The most distinctive feature of this site is a phenylalanine carried on a loop, an aromatic side chain offered to any partner that can cover it. Around it lie polar loop residues and helices rich in arginine. The target is a DUF1367 family protein from Gammaproteobacteria, and the binder is an 88-residue helical minibinder. Everything described here is computed: a structure prediction model supplies the poses, and its interface score, not a laboratory assay, settles each comparison. Whether any of these designs binds in reality is unknown.

Target sequence: MAELVLLKGLSGLVPYNPESEEIIKNLKLGAIIQAKFNQPRNPQFHRKFMALLNLAFDHFEPKPIVYNEVAIVPEKNFEEFRRWVTIRAGFFDFIGYPNGTYRARAKSISFANMDEQEFSHLYSKAIDVLLEDVLNDYETYDQVESTVNKIIGFA

Starting binder sequence: NKFIEEVIKELEKLIKKVKKKKSKDAKKAVKVLKKMKKLLKKAESLEEVEEIVNEKLEDIEIILYKDLDDIYNFAQNYLKALEKEKSQ

Here is the predicted structure of the unmutated complex.
Amino acid sequence: MAELVLLKGLSGLVPYNPESEEIIKNLKLGAIIQAKFNQPRNPQFHRKFMALLNLAFDHFEPKPIVYNEVAIVPEKNFEEFRRWVTIRAGFFDFIGYPNGTYRARAKSISFANMDEQEFSHLYSKAIDVLLEDVLNDYETYDQVESTVNKIIGFA
Amino acid sequence: NKFIEEVIKELEKLIKKVKKKKSKDAKKAVKVLKKMKKLLKKAESLEEVEEIVNEKLEDIEIILYKDLDDIYNFAQNYLKALEKEKSQ
Repeated sequence: MAELVLLKGLSGLVPYNPESEEIIKNLKLGAIIQAKFNQPRNPQFHRKFMALLNLAFDHFEPKPIVYNEVAIVPEKNFEEFRRWVTIRAGFFDFIGYPNGTYRARAKSISFANMDEQEFSHLYSKAIDVLLEDVLNDYETYDQVESTVNKIIGFA
Repeated sequence: NKFIEEVIKELEKLIKKVKKKKSKDAKKAVKVLKKMKKLLKKAESLEEVEEIVNEKLEDIEIILYKDLDDIYNFAQNYLKALEKEKSQ
């Protein structure tokens, strides 16, 4: 099956390249088309997400806990923090164990696993999560977005 | 399995390119990539390959987040090979 590459324009989807133009040209006027879409990842958007996570990671310190009657300051770990944010944003699988218990496992954000539409949704949800639980100095989504854009040099 | 062999070949190309960078982060990424290669050699199913790639590629994308071009090219080539394997 031929691959169709499209560009989102103001009034709809248009072919992105000559091969896609030819495919669309050969469709009959009034044809109903069933399609599945995949948005290629943007490495610069991945870098933006890393900037968001680093900003938030620097913004908190774990509270002490009590274990066997001893106060312990838990270690913070960037990879575990990323997974926690991803899970809280709603991007996880349930993993079951033989004894009937279960846990959430963060979905992989890899270029090989998550397309750009999913990743954009994750990014937006991650800001909401971080505003709620981590970035106490921030009041709005737009404030967080503005700070992240300044970190990576976007206006 | 021809699919797994193809993925390993693309992975070996990626390892060579990352080694040339010689940075501290590149050295960390090479360790992850070599572990990925060992796991792929033991993989016996498509599902095992997908789990290995999804986990390990995520790790190196985090380590090398400032320089993602070679990783992105690997991912695109992997996805093409995976699509071909699933369509058979």

The phenylalanine is F111 of the target, in a loop that runs through S108, I109, S110, A112 and N113. On one side a target helix presents P43, H46, R47 and M50, with P40 and R41 in the loop before it; on another, a helix carries E79, R82 and R83. The binder meets this surface with its helices 3 and 4 and the loop between them. Each variant below is built on the incumbent, the best design so far, which at first is the starting design.

The first variant is E61A, in helix 3 of the binder. Predicted affinity for the target following this replacement decreases greatly relative to the incumbent. E61 hydrogen-bonds through its side chain to S110 and to the backbone of F111, packs against both, and makes a backbone hydrogen bond to H46. The model cannot place the A61 variant with confidence, so its contacts cannot be read. Alanine has no polar group to replace the lost side-chain hydrogen bonds, which probably matters here.

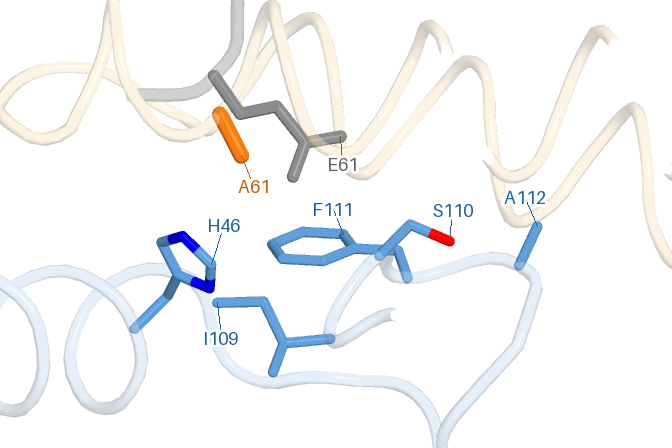
E61A in close-up, with the old side chain in gray, the new one in orange and target residues H46, I109, S110, F111 and A112 in blue. Only one of the repeated predictions is pictured each time, with dashes for its possible hydrogen bonds; a bond that most other predictions lack is treated as absent in the text.

Next comes K66Y, in the loop between helices 3 and 4. Carrying this replacement, the binder is predicted to bind better than the incumbent, and Y66 is carried forward. Neither the lysine nor the tyrosine makes a steady contact with the target, so the contacts do not explain the gain.

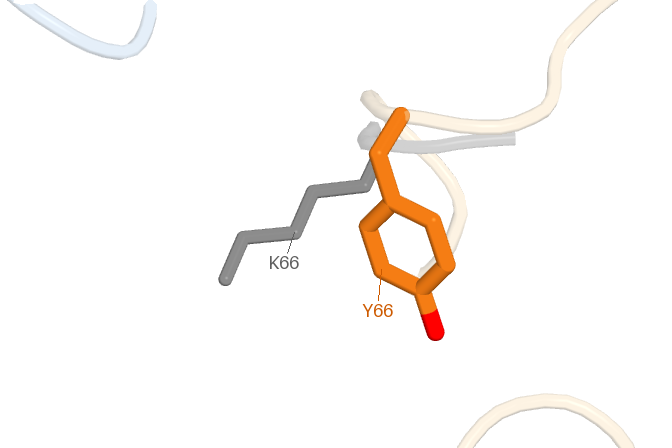
K66Y in close-up, with no target residue near enough to be drawn.

L68D changes a residue of helix 4. The variant is thought to leave the binder less able to bind the target than the incumbent, which stays in place. L68 packs on P43, H46 and F111, a largely nonpolar patch. D68 gains a salt bridge with R47 and still touches F111, but gives up P43 and H46. The likely lesson is that one new charge pair does not repay the loss of greasy contact here.

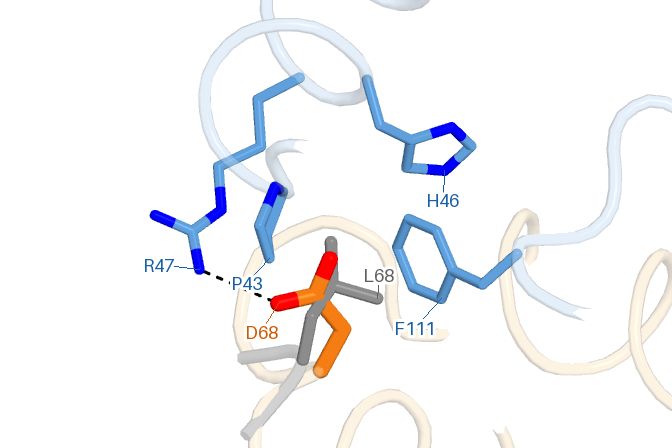
L68D in close-up, with target residues P43, H46, R47 and F111.

E61Y returns to the glutamate of helix 3. Predicted affinity again falls far below that of the incumbent, which is retained. The glutamate's contacts are those already described: hydrogen bonds to S110 and the F111 backbone, and a backbone hydrogen bond to H46. With Y61 the model again finds no placement it trusts. Tyrosine is bulkier and carries no negative charge, so it is probably a poor stand-in, although an uncertain pose cannot show which difference matters.

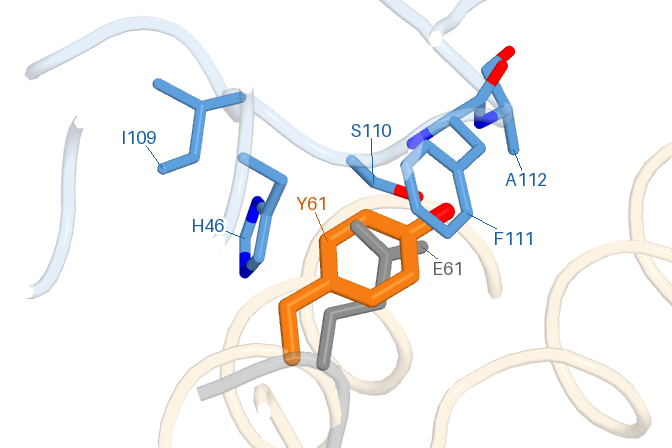
E61Y in close-up, the variant laid onto the earlier design's pose, with target residues H46, I109, S110, F111 and A112.

E58A removes another helix 3 glutamate. With this replacement the binder is predicted to bind much worse than the incumbent, which remains unchanged. E58 forms a salt bridge with R82, packs on S108 and I109, and hydrogen-bonds through its side chain to the backbone of I109. The A58 variant has no reliable modelled pose. Alanine can neither pair with an arginine nor make that hydrogen bond, a plausible reason for the drop.

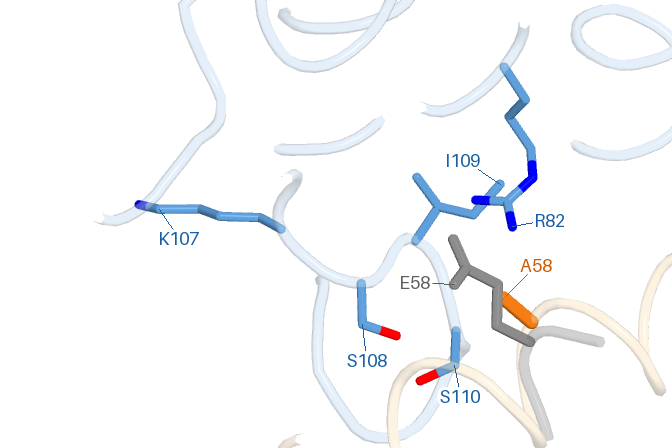
E58A in close-up, with target residues R82, K107, S108, I109 and S110.

Y72D falls in helix 4. The variant is thought to leave the binder far less able to bind the target than the incumbent, which is kept. Y72 lies against R41, P43 and F111, and its side chain hydrogen-bonds to the backbone of R41. No dependable pose emerges for D72. Aspartate is small and charged, so it presumably cannot replace the broad aromatic contact with P43 and F111, even with an arginine close by.

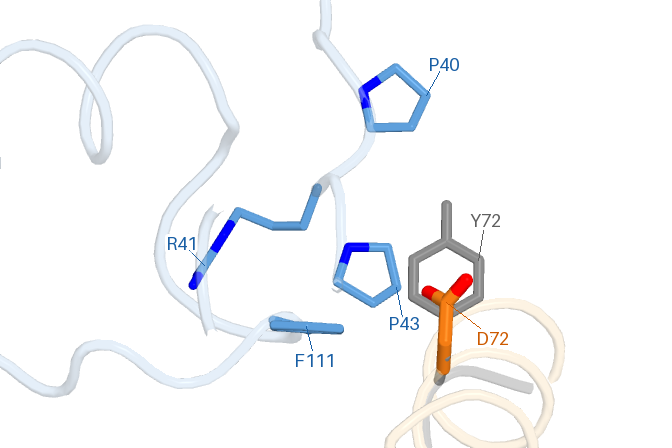
Y72D in close-up, with target residues P40, R41, P43 and F111.

I62A trims a helix 3 side chain. Predicted affinity increases relative to the incumbent, and A62 is carried forward. I62 packs on M50 and R82, whereas A62 makes only slight contact with H46, M50 and R82. Meanwhile the neighboring D59 of the binder gains a salt bridge with R82, E58 packs on the same arginine, and N54 packs on S108. One reading is that the new charge pairing outweighs the nonpolar contact given up.

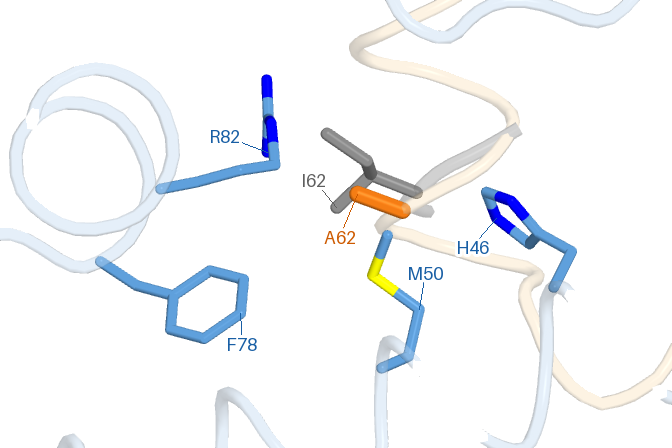
I62A in close-up, with target residues H46, M50, F78 and R82.

E58D + I60V + L79K combines two replacements in helix 3 with one in helix 4. Carrying all three, the binder is predicted to bind better than the incumbent, and all three are carried forward. D58 keeps the salt bridge with R82 and the hydrogen bond to the I109 backbone, and adds hydrogen bonds to S108 and the S110 backbone. Position 60 has no steady target contact before or after, and K79 still packs on A112, as L79 did. There are losses too: N54 drops its hydrogen bonds to S108 and N113, and E61 its bond to S110. Keeping the acid at 58 may help, but the gain cannot be assigned to any one replacement.

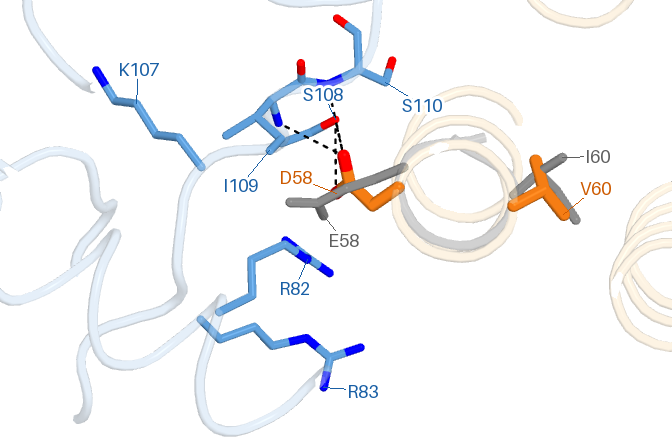
E58D and I60V in close-up, with target residues R82, R83, K107, S108, I109 and S110.

Y65P alters the loop between helices 3 and 4. The variant is thought to leave the binder less able to bind the target than the incumbent, which holds its place. Y65 packs on R47 and M50; P65 keeps only M50, while the adjacent Y66 moves onto R47. Farther along, Y72 loses its hydrogen bond to the R41 backbone and its contact with P43. Proline restricts the backbone, and that may be how a loop change disturbs helix 4.

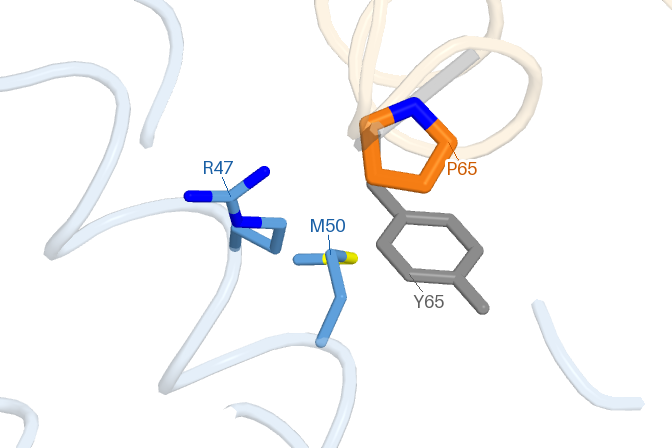
Y65P in close-up, with target residues R47 and M50.

E55R reverses a charge in helix 3. Predicted affinity is maintained, roughly level with the incumbent, which stays as it is. E55 only grazes R83. R55 packs on R105 and hydrogen-bonds through its side chain to the backbone of A106, and N54 regains a backbone hydrogen bond to S108. Yet R55 also sits near R105 with the same positive charge, and this repulsion may offset the added contacts.

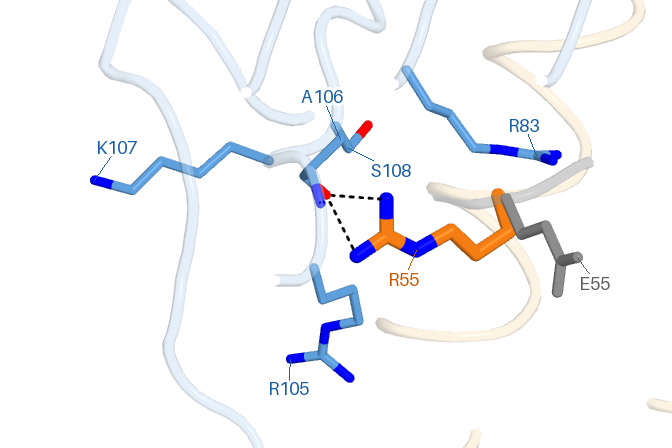
E55R in close-up, with target residues R83, R105, A106, K107 and S108.

E61N makes a closer substitution at the helix 3 glutamate, which in the incumbent packs on H46, S110 and F111, hydrogen-bonds to the F111 backbone through its side chain and to H46 through its own backbone. With N61 the binder is predicted to bind far worse than the incumbent, which is retained. N61 keeps only the packing on H46. N54 and L57 pick up contacts with S110, but D59 loses its salt bridge with R82, and A75 its contact with A112. Asparagine is polar but shorter and uncharged, so polarity alone appears insufficient here.

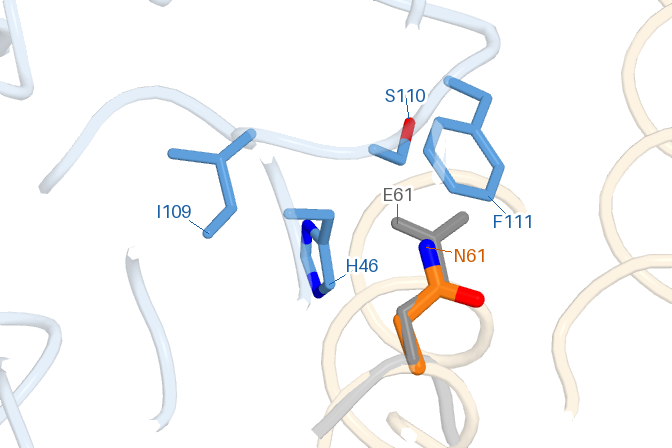
E61N in close-up, with target residues H46, I109, S110 and F111.

L57Y + A62Y + Y72F places two tyrosines in helix 3 and removes a hydroxyl in helix 4. The variant is thought to leave the binder far less able to bind the target than the incumbent, which is unchanged. L57 lightly touches S110 and A112, and A62 lightly touches H46, M50 and F78; Y72 holds R41, P43 and F111. The model gives no trustworthy pose for the combination. F72 cannot make the tyrosine's side-chain hydrogen bond to R41, but two bulky additions arrive with it, so the blame cannot be divided.

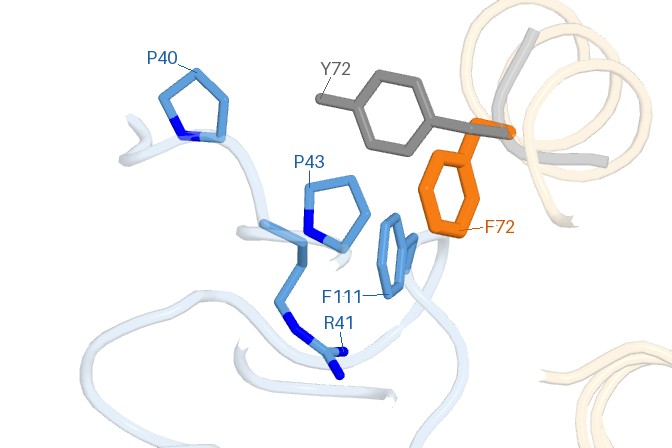
Y72F in close-up, with target residues P40, R41, P43 and F111.

D58F puts an aromatic ring where helix 3 carries an acid. Predicted affinity decreases sharply relative to the incumbent, which stays. F58 packs on H46, M50, R82, I109 and S110, so contact is plentiful. What disappears is the salt bridge with R82 and the hydrogen bonds to S108 and the backbones of I109 and S110. D59 also loses a salt bridge with R83, and E61 its backbone bond to H46. Nonpolar packing seems unable to substitute for charge and hydrogen bonding here.

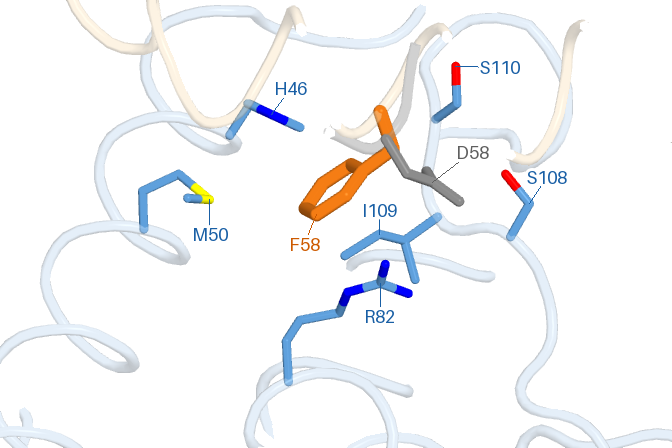
D58F in close-up, with target residues H46, M50, R82, S108, I109 and S110.

E51R + Y65M + Y66F joins a helix 3 charge reversal to two loop replacements. Carrying them, the binder is predicted to bind about as well as the incumbent, which is kept. E51 has a salt bridge with R105; R51 has no steady target contact. M65 still packs on R47 and M50, and adds A51 and a backbone hydrogen bond to R47, while F66 packs on R47, which Y66 only brushes. The loop contacts may compensate for the lost salt bridge, though the combination cannot prove it.

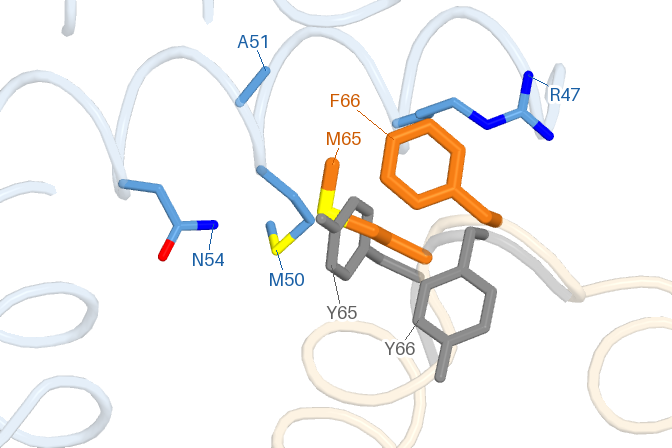
Y65M and Y66F in close-up, with target residues R47, M50, A51 and N54.

E51I tests that helix 3 position alone. The variant is thought to leave the binder just as able to bind the target as the incumbent, which remains in place. The salt bridge between E51 and R105 gives way to a faint touch from I51. This pairing therefore seems to contribute little to the predicted binding.

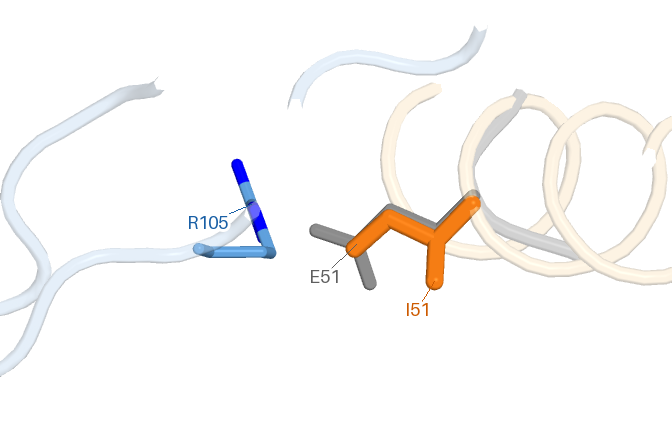
E51I in close-up, with target residue R105.

The best design overall is thus the incumbent that carries K66Y, I62A, E58D, I60V and L79K. It is predicted, with a confident interface, to bind far better than the starting design.

Final binder sequence: NKFIEEVIKELEKLIKKVKKKKSKDAKKAVKVLKKMKKLLKKAESLEEVEEIVNEKLDDVEAILYYDLDDIYNFAQNYKKALEKEKSQ

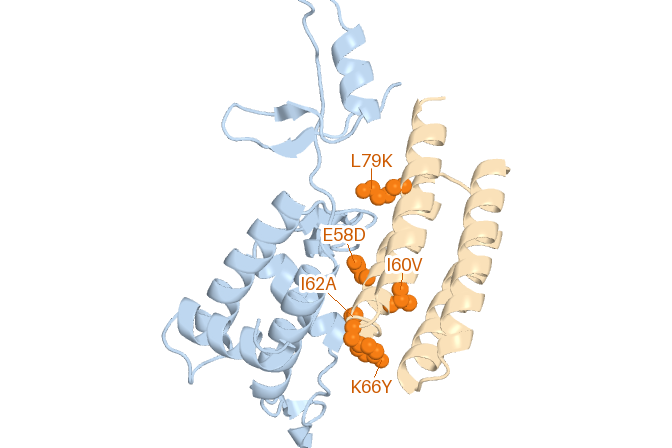
The whole final complex, with the target in pale blue, the binder in pale orange and the side chains that differ from the start as orange spheres.

What the predictions favor is an acidic helix 3 beside a nonpolar, aromatic helix 4. At 61 they favor glutamate, reaching S110 and F111; alanine, tyrosine and asparagine all fare much worse. At 58 they favor a short acid facing R82 and the 108–110 loop; alanine and phenylalanine both fail badly, while aspartate's advantage over glutamate is unproven, since it arrives with other changes. At 72 a tyrosine suits R41, P43 and F111; aspartate is strongly disfavored, and phenylalanine is untested on its own. At 68 a nonpolar side chain suits P43, H46 and F111 better than an acid does. At 62 small alanine is preferred to isoleucine, and at 65 proline is best avoided. Positions 51 and 55 tolerate change, so they are poor places to seek large gains. Tyrosine at 66 helps for reasons the contacts do not reveal. Above all, the predictions advise against trading the acids that face R82 and the F111 loop for bulk, or the nonpolar cover over P43 and F111 for charge.